# Editing a minibinder against a Desulfurobacterium nucleotidyltransferase domain protein

The target is a nucleotidyltransferase domain-containing protein from Desulfurobacterium, and the starting binder is a 74-residue design with three helices. All structures and outcomes here are computed predictions, untested by experiment.

Target sequence: MPLDLSVDREKEEQFLEELRRIVLDLLSKKDCRVFLFGSRARGDYRRSSDADVAVEGLSEEEFRKFKALLEELVEESSIPFTVDVVNLRRVSDSLKEEILKEGVRWK

Starting binder: QIDVEELIRAYIIARRAYRKVRREIKKKEEEGSDSEELKELKRIKEILKRILKDLKRIFYDNGLDEILKALNQL

The binder's first helix lays Arg15, Tyr18, Arg19 and Arg22 against an acidic target helix bearing Glu72, Glu75 and Glu76. From the second helix, Lys56 hydrogen-bonds to the backbone of target Val74, Glu75, Ser77 and Ile79, where that acidic helix gives way to a loop. Binder Arg57 and Asp61 form salt bridges with target Glu12 and Arg47, respectively, and binder Tyr60 rests on target Lys11 and Phe15. The third helix brings Leu68 and Asn72 to the target loop around Ser78.

Each trial edits the parent, meaning the best binder so far.

## Trial 1: K56R and Y60W

Carrying K56R and Y60W, the binder is predicted to attach less firmly. Arg56 gains a salt bridge with target Glu75 but loses lysine's backbone hydrogen bonds to target Val74 and Ile79. Trp60 keeps tyrosine's contacts and adds target Asp8. The lost bonds may outweigh the gains, though either edit could be responsible. The parent stays.

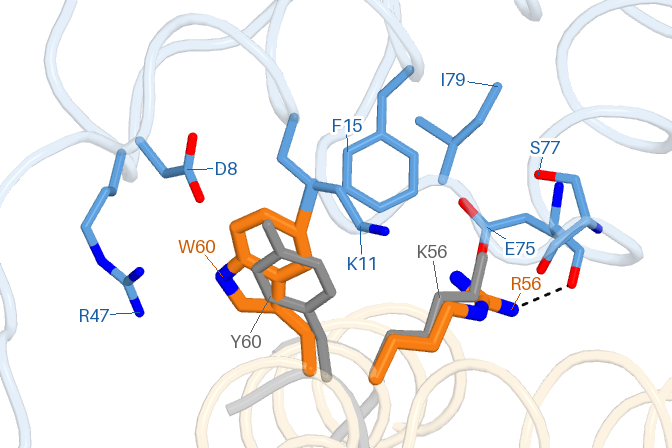
K56R and Y60W near target Lys11, Phe15 and Glu75, with old side chains gray, new ones orange and target residues blue. Dashes in these pictures mark polar contacts in a single prediction; the discussion ignores those that don't recur across predictions.

## Trial 2: R57Y and Y60D

With R57Y and Y60D, predicted binding comes out far weaker than for the parent. Tyr57 replaces arginine's salt bridge to target Glu12 with a hydrogen bond and loses the bond to target Pro80's backbone. Asp60 pairs with target Lys11 but puts a charge beside target Phe15, a plausible cost. Both edits are dropped.

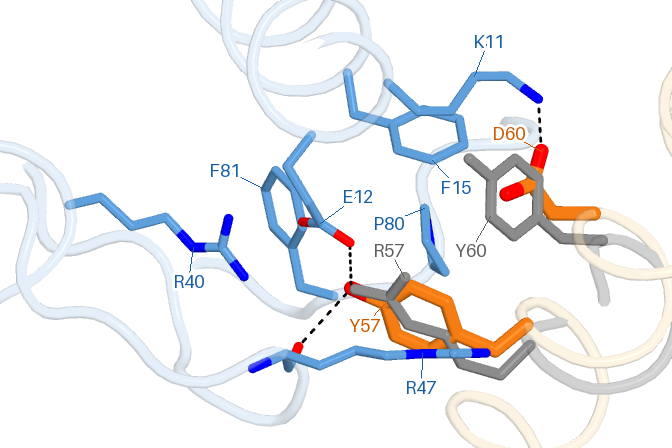
R57Y and Y60D among target Lys11, Glu12, Phe15, Arg47 and Pro80.

## Trial 3: N72Q

For the N72Q variant, the modelled interface binds worse. Binder Asn72 hydrogen-bonds to target Ser78 and the backbone of target Ser77. Glutamine keeps the backbone bond but only rests against Ser78. One extra methylene may make it too long to sit well on this loop, and asparagine stays.

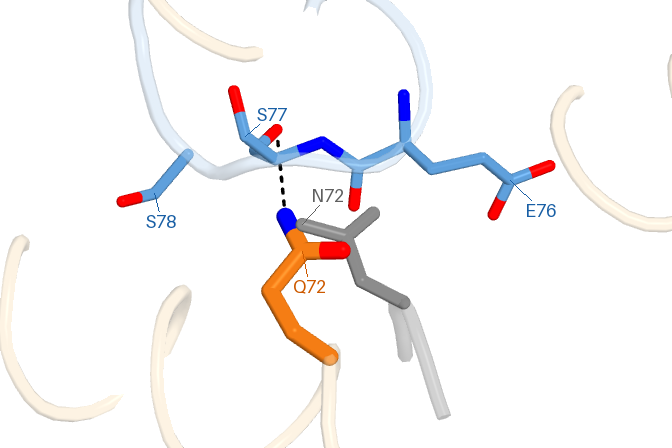
N72Q beside target Glu76, Ser77 and Ser78.

## Trial 4: Y11F

All told, the Y11F variant is expected to bind about as well as the parent. Binder Tyr11 only grazes target Ser77, and phenylalanine makes no consistent contact. The hydroxyl apparently contributes little at this edge, and the edit is not kept.

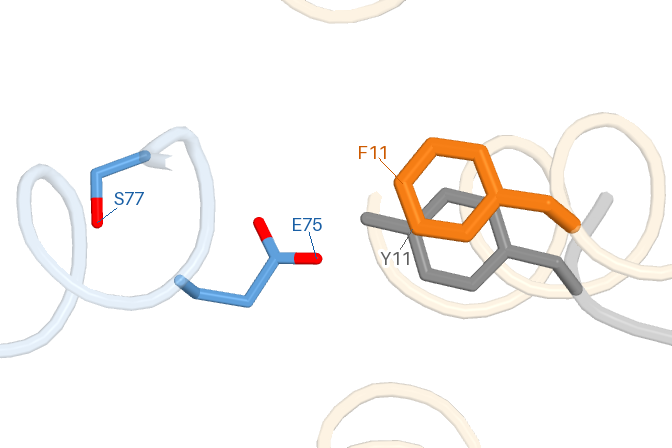
Y11F near target Glu75 and Ser77.

## Trial 5: R22Y and K56G

The predicted effect of R22Y with K56G is strongly unfavorable, and the binder can no longer be placed with confidence. Tyrosine cannot make Arg22's salt bridges to target Glu72 and Glu76, and glycine has no side chain to supply Lys56's hydrogen bonds. Either loss could matter, and neither edit is retained.

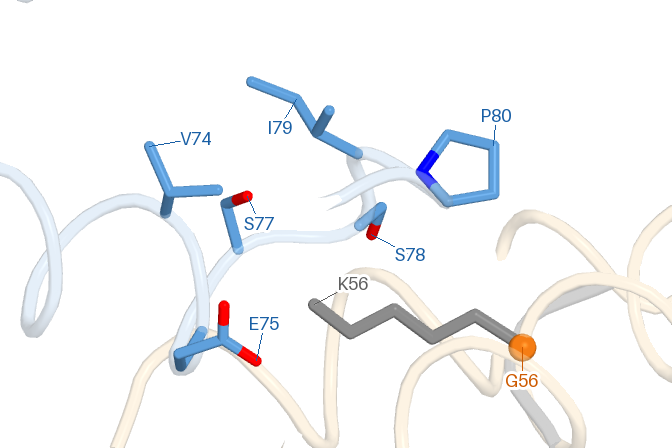
K56G, laid onto the parent's pose, beside target Val74, Glu75, Ser77 and Ile79.

## Trial 6: Y60I

Carrying Y60I, the binder is expected to attach more firmly. Isoleucine gives up tyrosine's contact with target Lys11, keeps target Phe15 and adds target Pro80. A compact, branched hydrocarbon seems to suit these two nonpolar rings better than a large aromatic or an acid does. This variant becomes the parent.

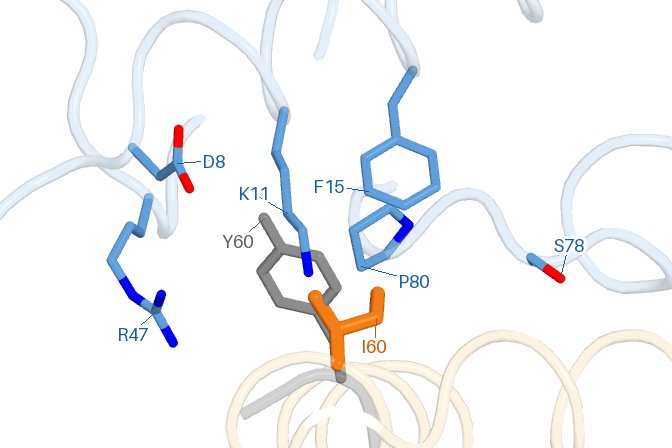
Y60I with target Lys11, Phe15 and Pro80.

## Trial 7: R19K

With R19K, computed binding is about equal to the parent's. Lys19 lies against target Glu76 without arginine's salt bridge, and binder Arg15 loses its bridge to the same glutamate. These pairings appear to be worth little, perhaps because water competes well for surface charges. Arg19 stays.

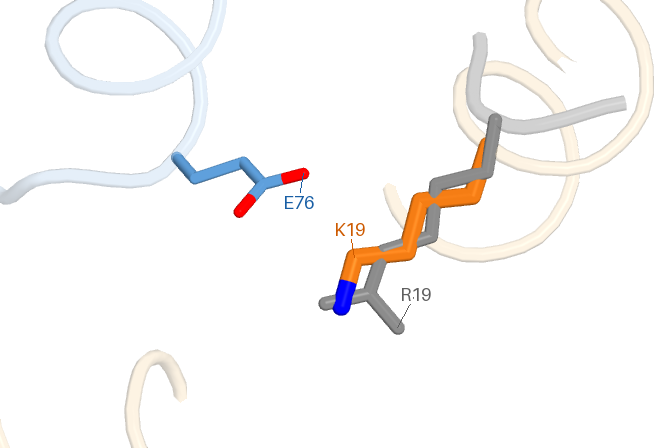
R19K next to target Glu76.

## Trial 8: K49H, I60E and N72R

For the variant with K49H, I60E and N72R, predicted binding is much worse, with no reliable placement on the target. In the parent, Lys49 touches target Glu75, Ile60 covers target Phe15 and Pro80, and Asn72 bonds to the target's serine pair. A carboxylate against nonpolar rings is a likely penalty, as is a long arginine at the loop, but their effects cannot be separated. All three are discarded.

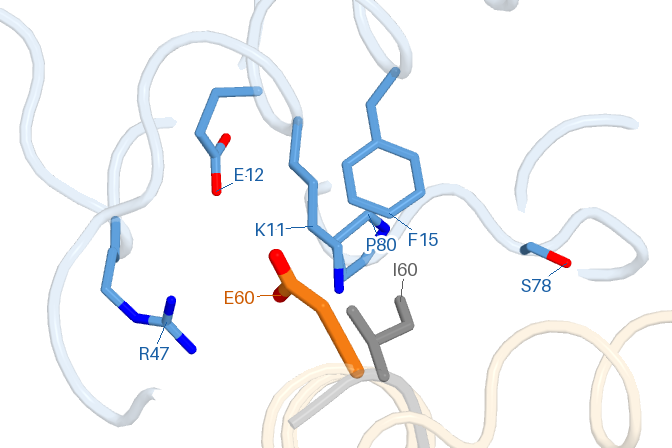
I60E among target Lys11, Glu12, Phe15 and Pro80.

## Trial 9: Y18G, R19E and K69Y

All told, the variant with Y18G, R19E and K69Y is predicted to bind much as the parent does. Gly18 loses most of tyrosine's contact with target Glu75, and Glu19 turns a salt bridge with target Glu76 into a meeting of like charges. Tyr69, like the lysine it replaces, just brushes target Ser78. New bridges from binder Arg22 to target Glu75 and binder Lys45 to target Glu71 may compensate. The parent is unchanged.

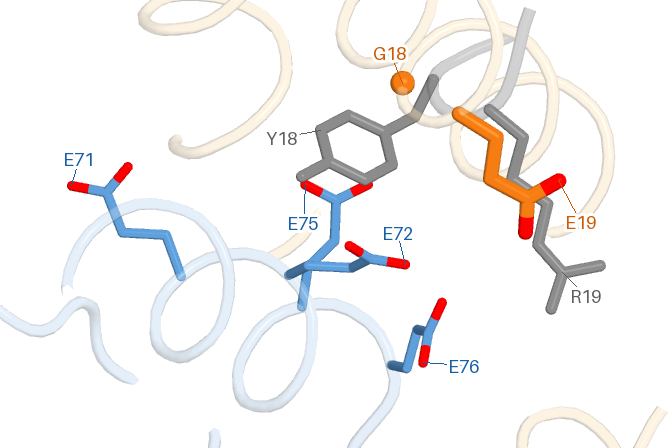
Y18G and R19E facing target Glu71, Glu72, Glu75 and Glu76.

## Trial 10: D61S, L68P and K69Y

Together, D61S, L68P and K69Y are computed to be highly unfavorable, leaving the binding position uncertain. Serine removes the charge that pairs Asp61 with target Arg47. Proline replaces the leucine resting on target Ser78 and may disrupt the third helix. K69Y also appeared in the neutral trial 9, which casts more suspicion on the other two. None is carried forward.

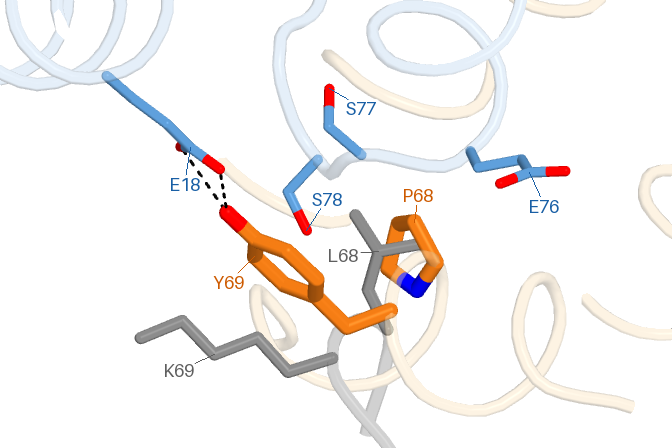
L68P and K69Y near target Glu76, Ser77 and Ser78.

## Trial 11: R22E and D65S

Carrying R22E and D65S, the binder is predicted to attach far less firmly. In the parent, Arg22 bridges to target Glu72 and Glu76, and Asp65 to target Lys11. Neither replacement holds a lasting contact. Glu22 is probably repelled by the acidic helix, although the lost Asp65 bridge may also count. Both original residues stay.

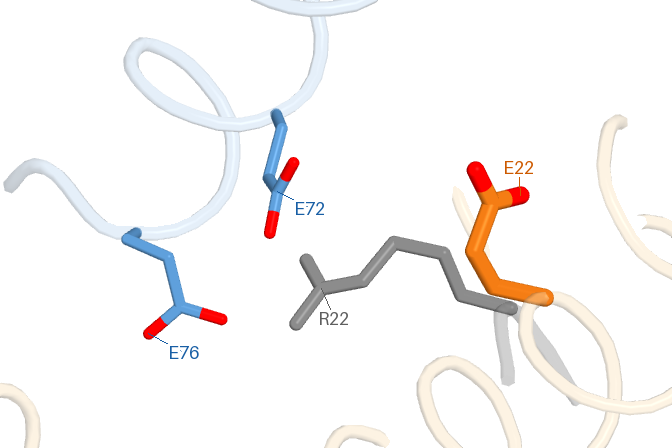
R22E opposite target Glu72 and Glu76.

## Trial 12: K56S and L68S

With K56S and L68S, expected binding falls far below the parent's, and no trustworthy arrangement of the complex emerges. Serine is presumably too short to reach the target backbone as Lys56 does, and it offers target Ser78 less surface than Leu68. The blame cannot be divided, and both edits are dropped.

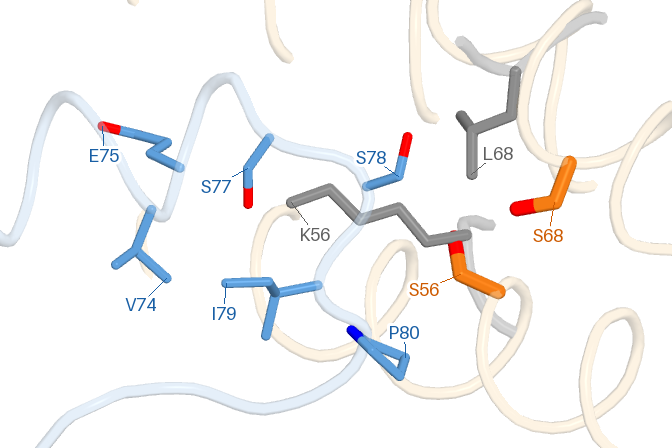
K56S and L68S along the target stretch from Val74 to Pro80.

## Trial 13: K49M and N72V

For the variant with K49M and N72V, the modelled interface binds better. Met49 lies against target Glu71 and Thr82, where lysine touched target Glu75. Val72 trades asparagine's hydrogen bonds for packing against target Glu76 and Ser77, suggesting that compact shape can substitute for polarity here. Binder Arg15, Arg19 and Arg22 all lose their bridges to target Glu76, while Arg19 gains one to target Glu75 and binder Lys45 one to target Glu71. The edits share the credit and enter the new parent together.

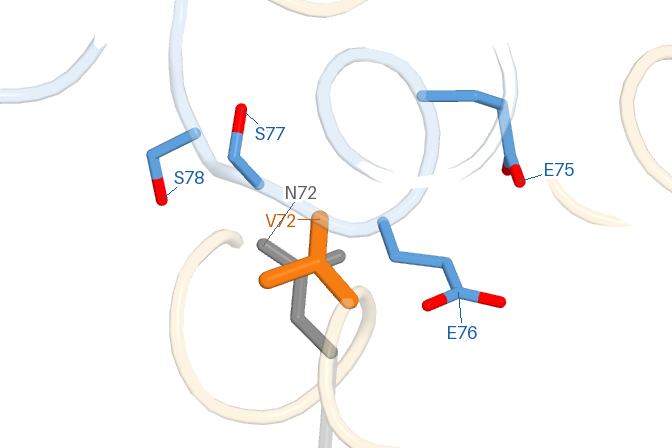
N72V against target Glu76, Ser77 and Ser78.

## Trial 14: K45F, D61N and V72L

All told, the variant with K45F, D61N and V72L is predicted to bind far more weakly. Phe45 loses lysine's bridge to target Glu71, and Asn61 reduces the bridge with target Arg47 to a hydrogen bond. The longer Leu72 shifts from target Glu76 toward Ser78, still touching Ser77. The lost charge at 61 or the added bulk at 72 could explain the drop, but neither is isolated. The parent stands.

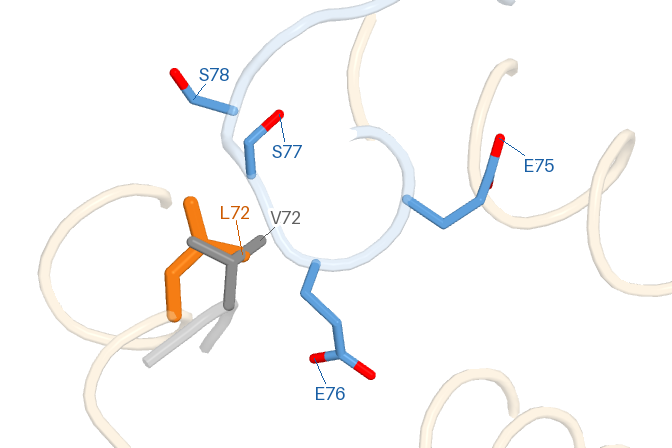
V72L beside target Glu76, Ser77 and Ser78.

## Trial 15: R15Q, Y18V and K45Y

The combination of R15Q, Y18V and K45Y is predicted to favor binding. Gln15 keeps only a trace of arginine's contact with target Glu75, while Val18 preserves tyrosine's packing there. Tyr45 merely skims target Glu71, giving up the salt bridge. The edited residues' own contacts do not explain the gain, but their neighbors rearrange: binder Arg22 moves its bridge from target Glu72 to Glu75, binder Lys26 pairs with Glu72, and binder Met49 settles on Glu75. All three edits join the parent.

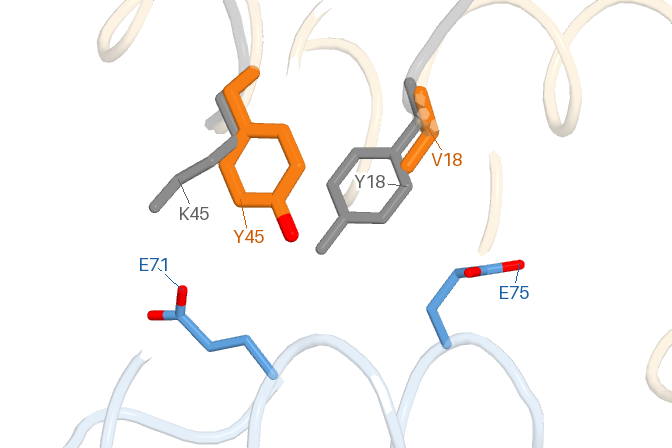
Y18V and K45Y near target Glu71 and Glu75.

## Trial 16: Q15N

Carrying Q15N, the binder is expected to attach much less firmly. Both amides make only slight contact with target Glu75, so direct contacts do not account for the drop. Binder Arg19 loses its bridge to Glu75, and binder Lys53 loses touch with target Thr82. Asparagine favors helices less than glutamine does, so the effect may be indirect. Gln15 stays.

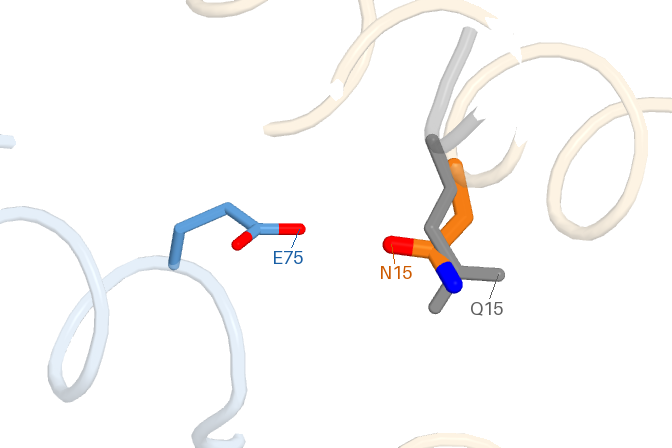
Q15N near target Glu75.

## Trial 17: K56L

With K56L, predicted binding is far weaker than the parent's, and the binder finds no dependable position. Leucine has no amino group to hydrogen-bond with the backbone of target Val74, Glu75, Ser77 and Ile79. Lysine probably caps the end of the target helix, where exposed carbonyls welcome a positive charge. That would also fit the losses in the variants carrying glycine, serine or arginine here. Lys56 is retained.

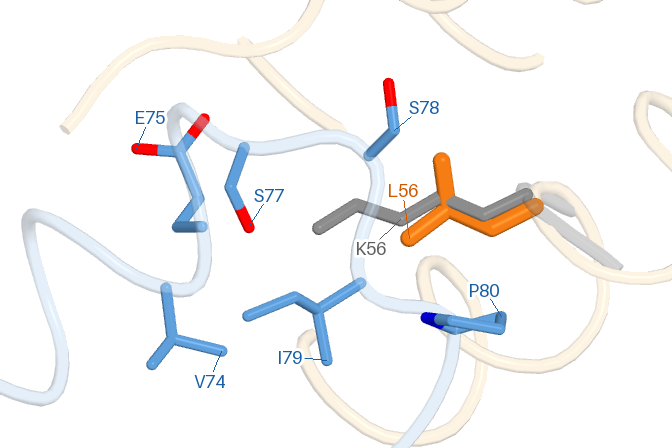
K56L, laid onto the parent's pose, beside target Val74, Glu75, Ser77 and Ile79.

## What the target wants from a binder

The best design comes from trial 15 and carries R15Q, Y18V, K45Y, K49M, Y60I and N72V. Its interface is modelled with confidence, and it is predicted to bind far better than the starting design.

Final binder: QIDVEELIRAYIIAQRAVRKVRREIKKKEEEGSDSEELKELKRIYEILMRILKDLKRIFIDNGLDEILKALVQL

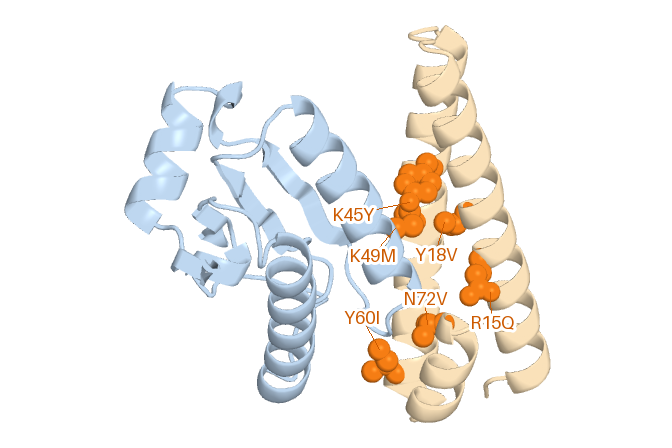
The final complex, with the target pale blue, the binder pale orange and side chains that differ from the start as orange spheres.

The predictions most clearly favor lysine at binder position 56, bonded to the backbone at the end of the target's acidic helix, and a compact hydrophobe, isoleucine, at 60 against target Phe15 and Pro80. Along the acidic helix, they favor positive residues at binder 22 and 26 facing target Glu75 and Glu72, with Val18 and Met49 packed around Glu75. Glutamine is preferred to asparagine at binder 15, while positions 11 and 19 appear tolerant.

On evidence from combined edits, they also favor keeping binder Arg57, Asp61 and Asp65 paired with target Glu12, Arg47 and Lys11, respectively. The target's serine loop seems best served by binder Leu68 and a short side chain, such as valine, at 72.

The predictions argue against replacing Lys56, placing acids at binder 22 or 60, lengthening residue 72, or putting proline in the third helix.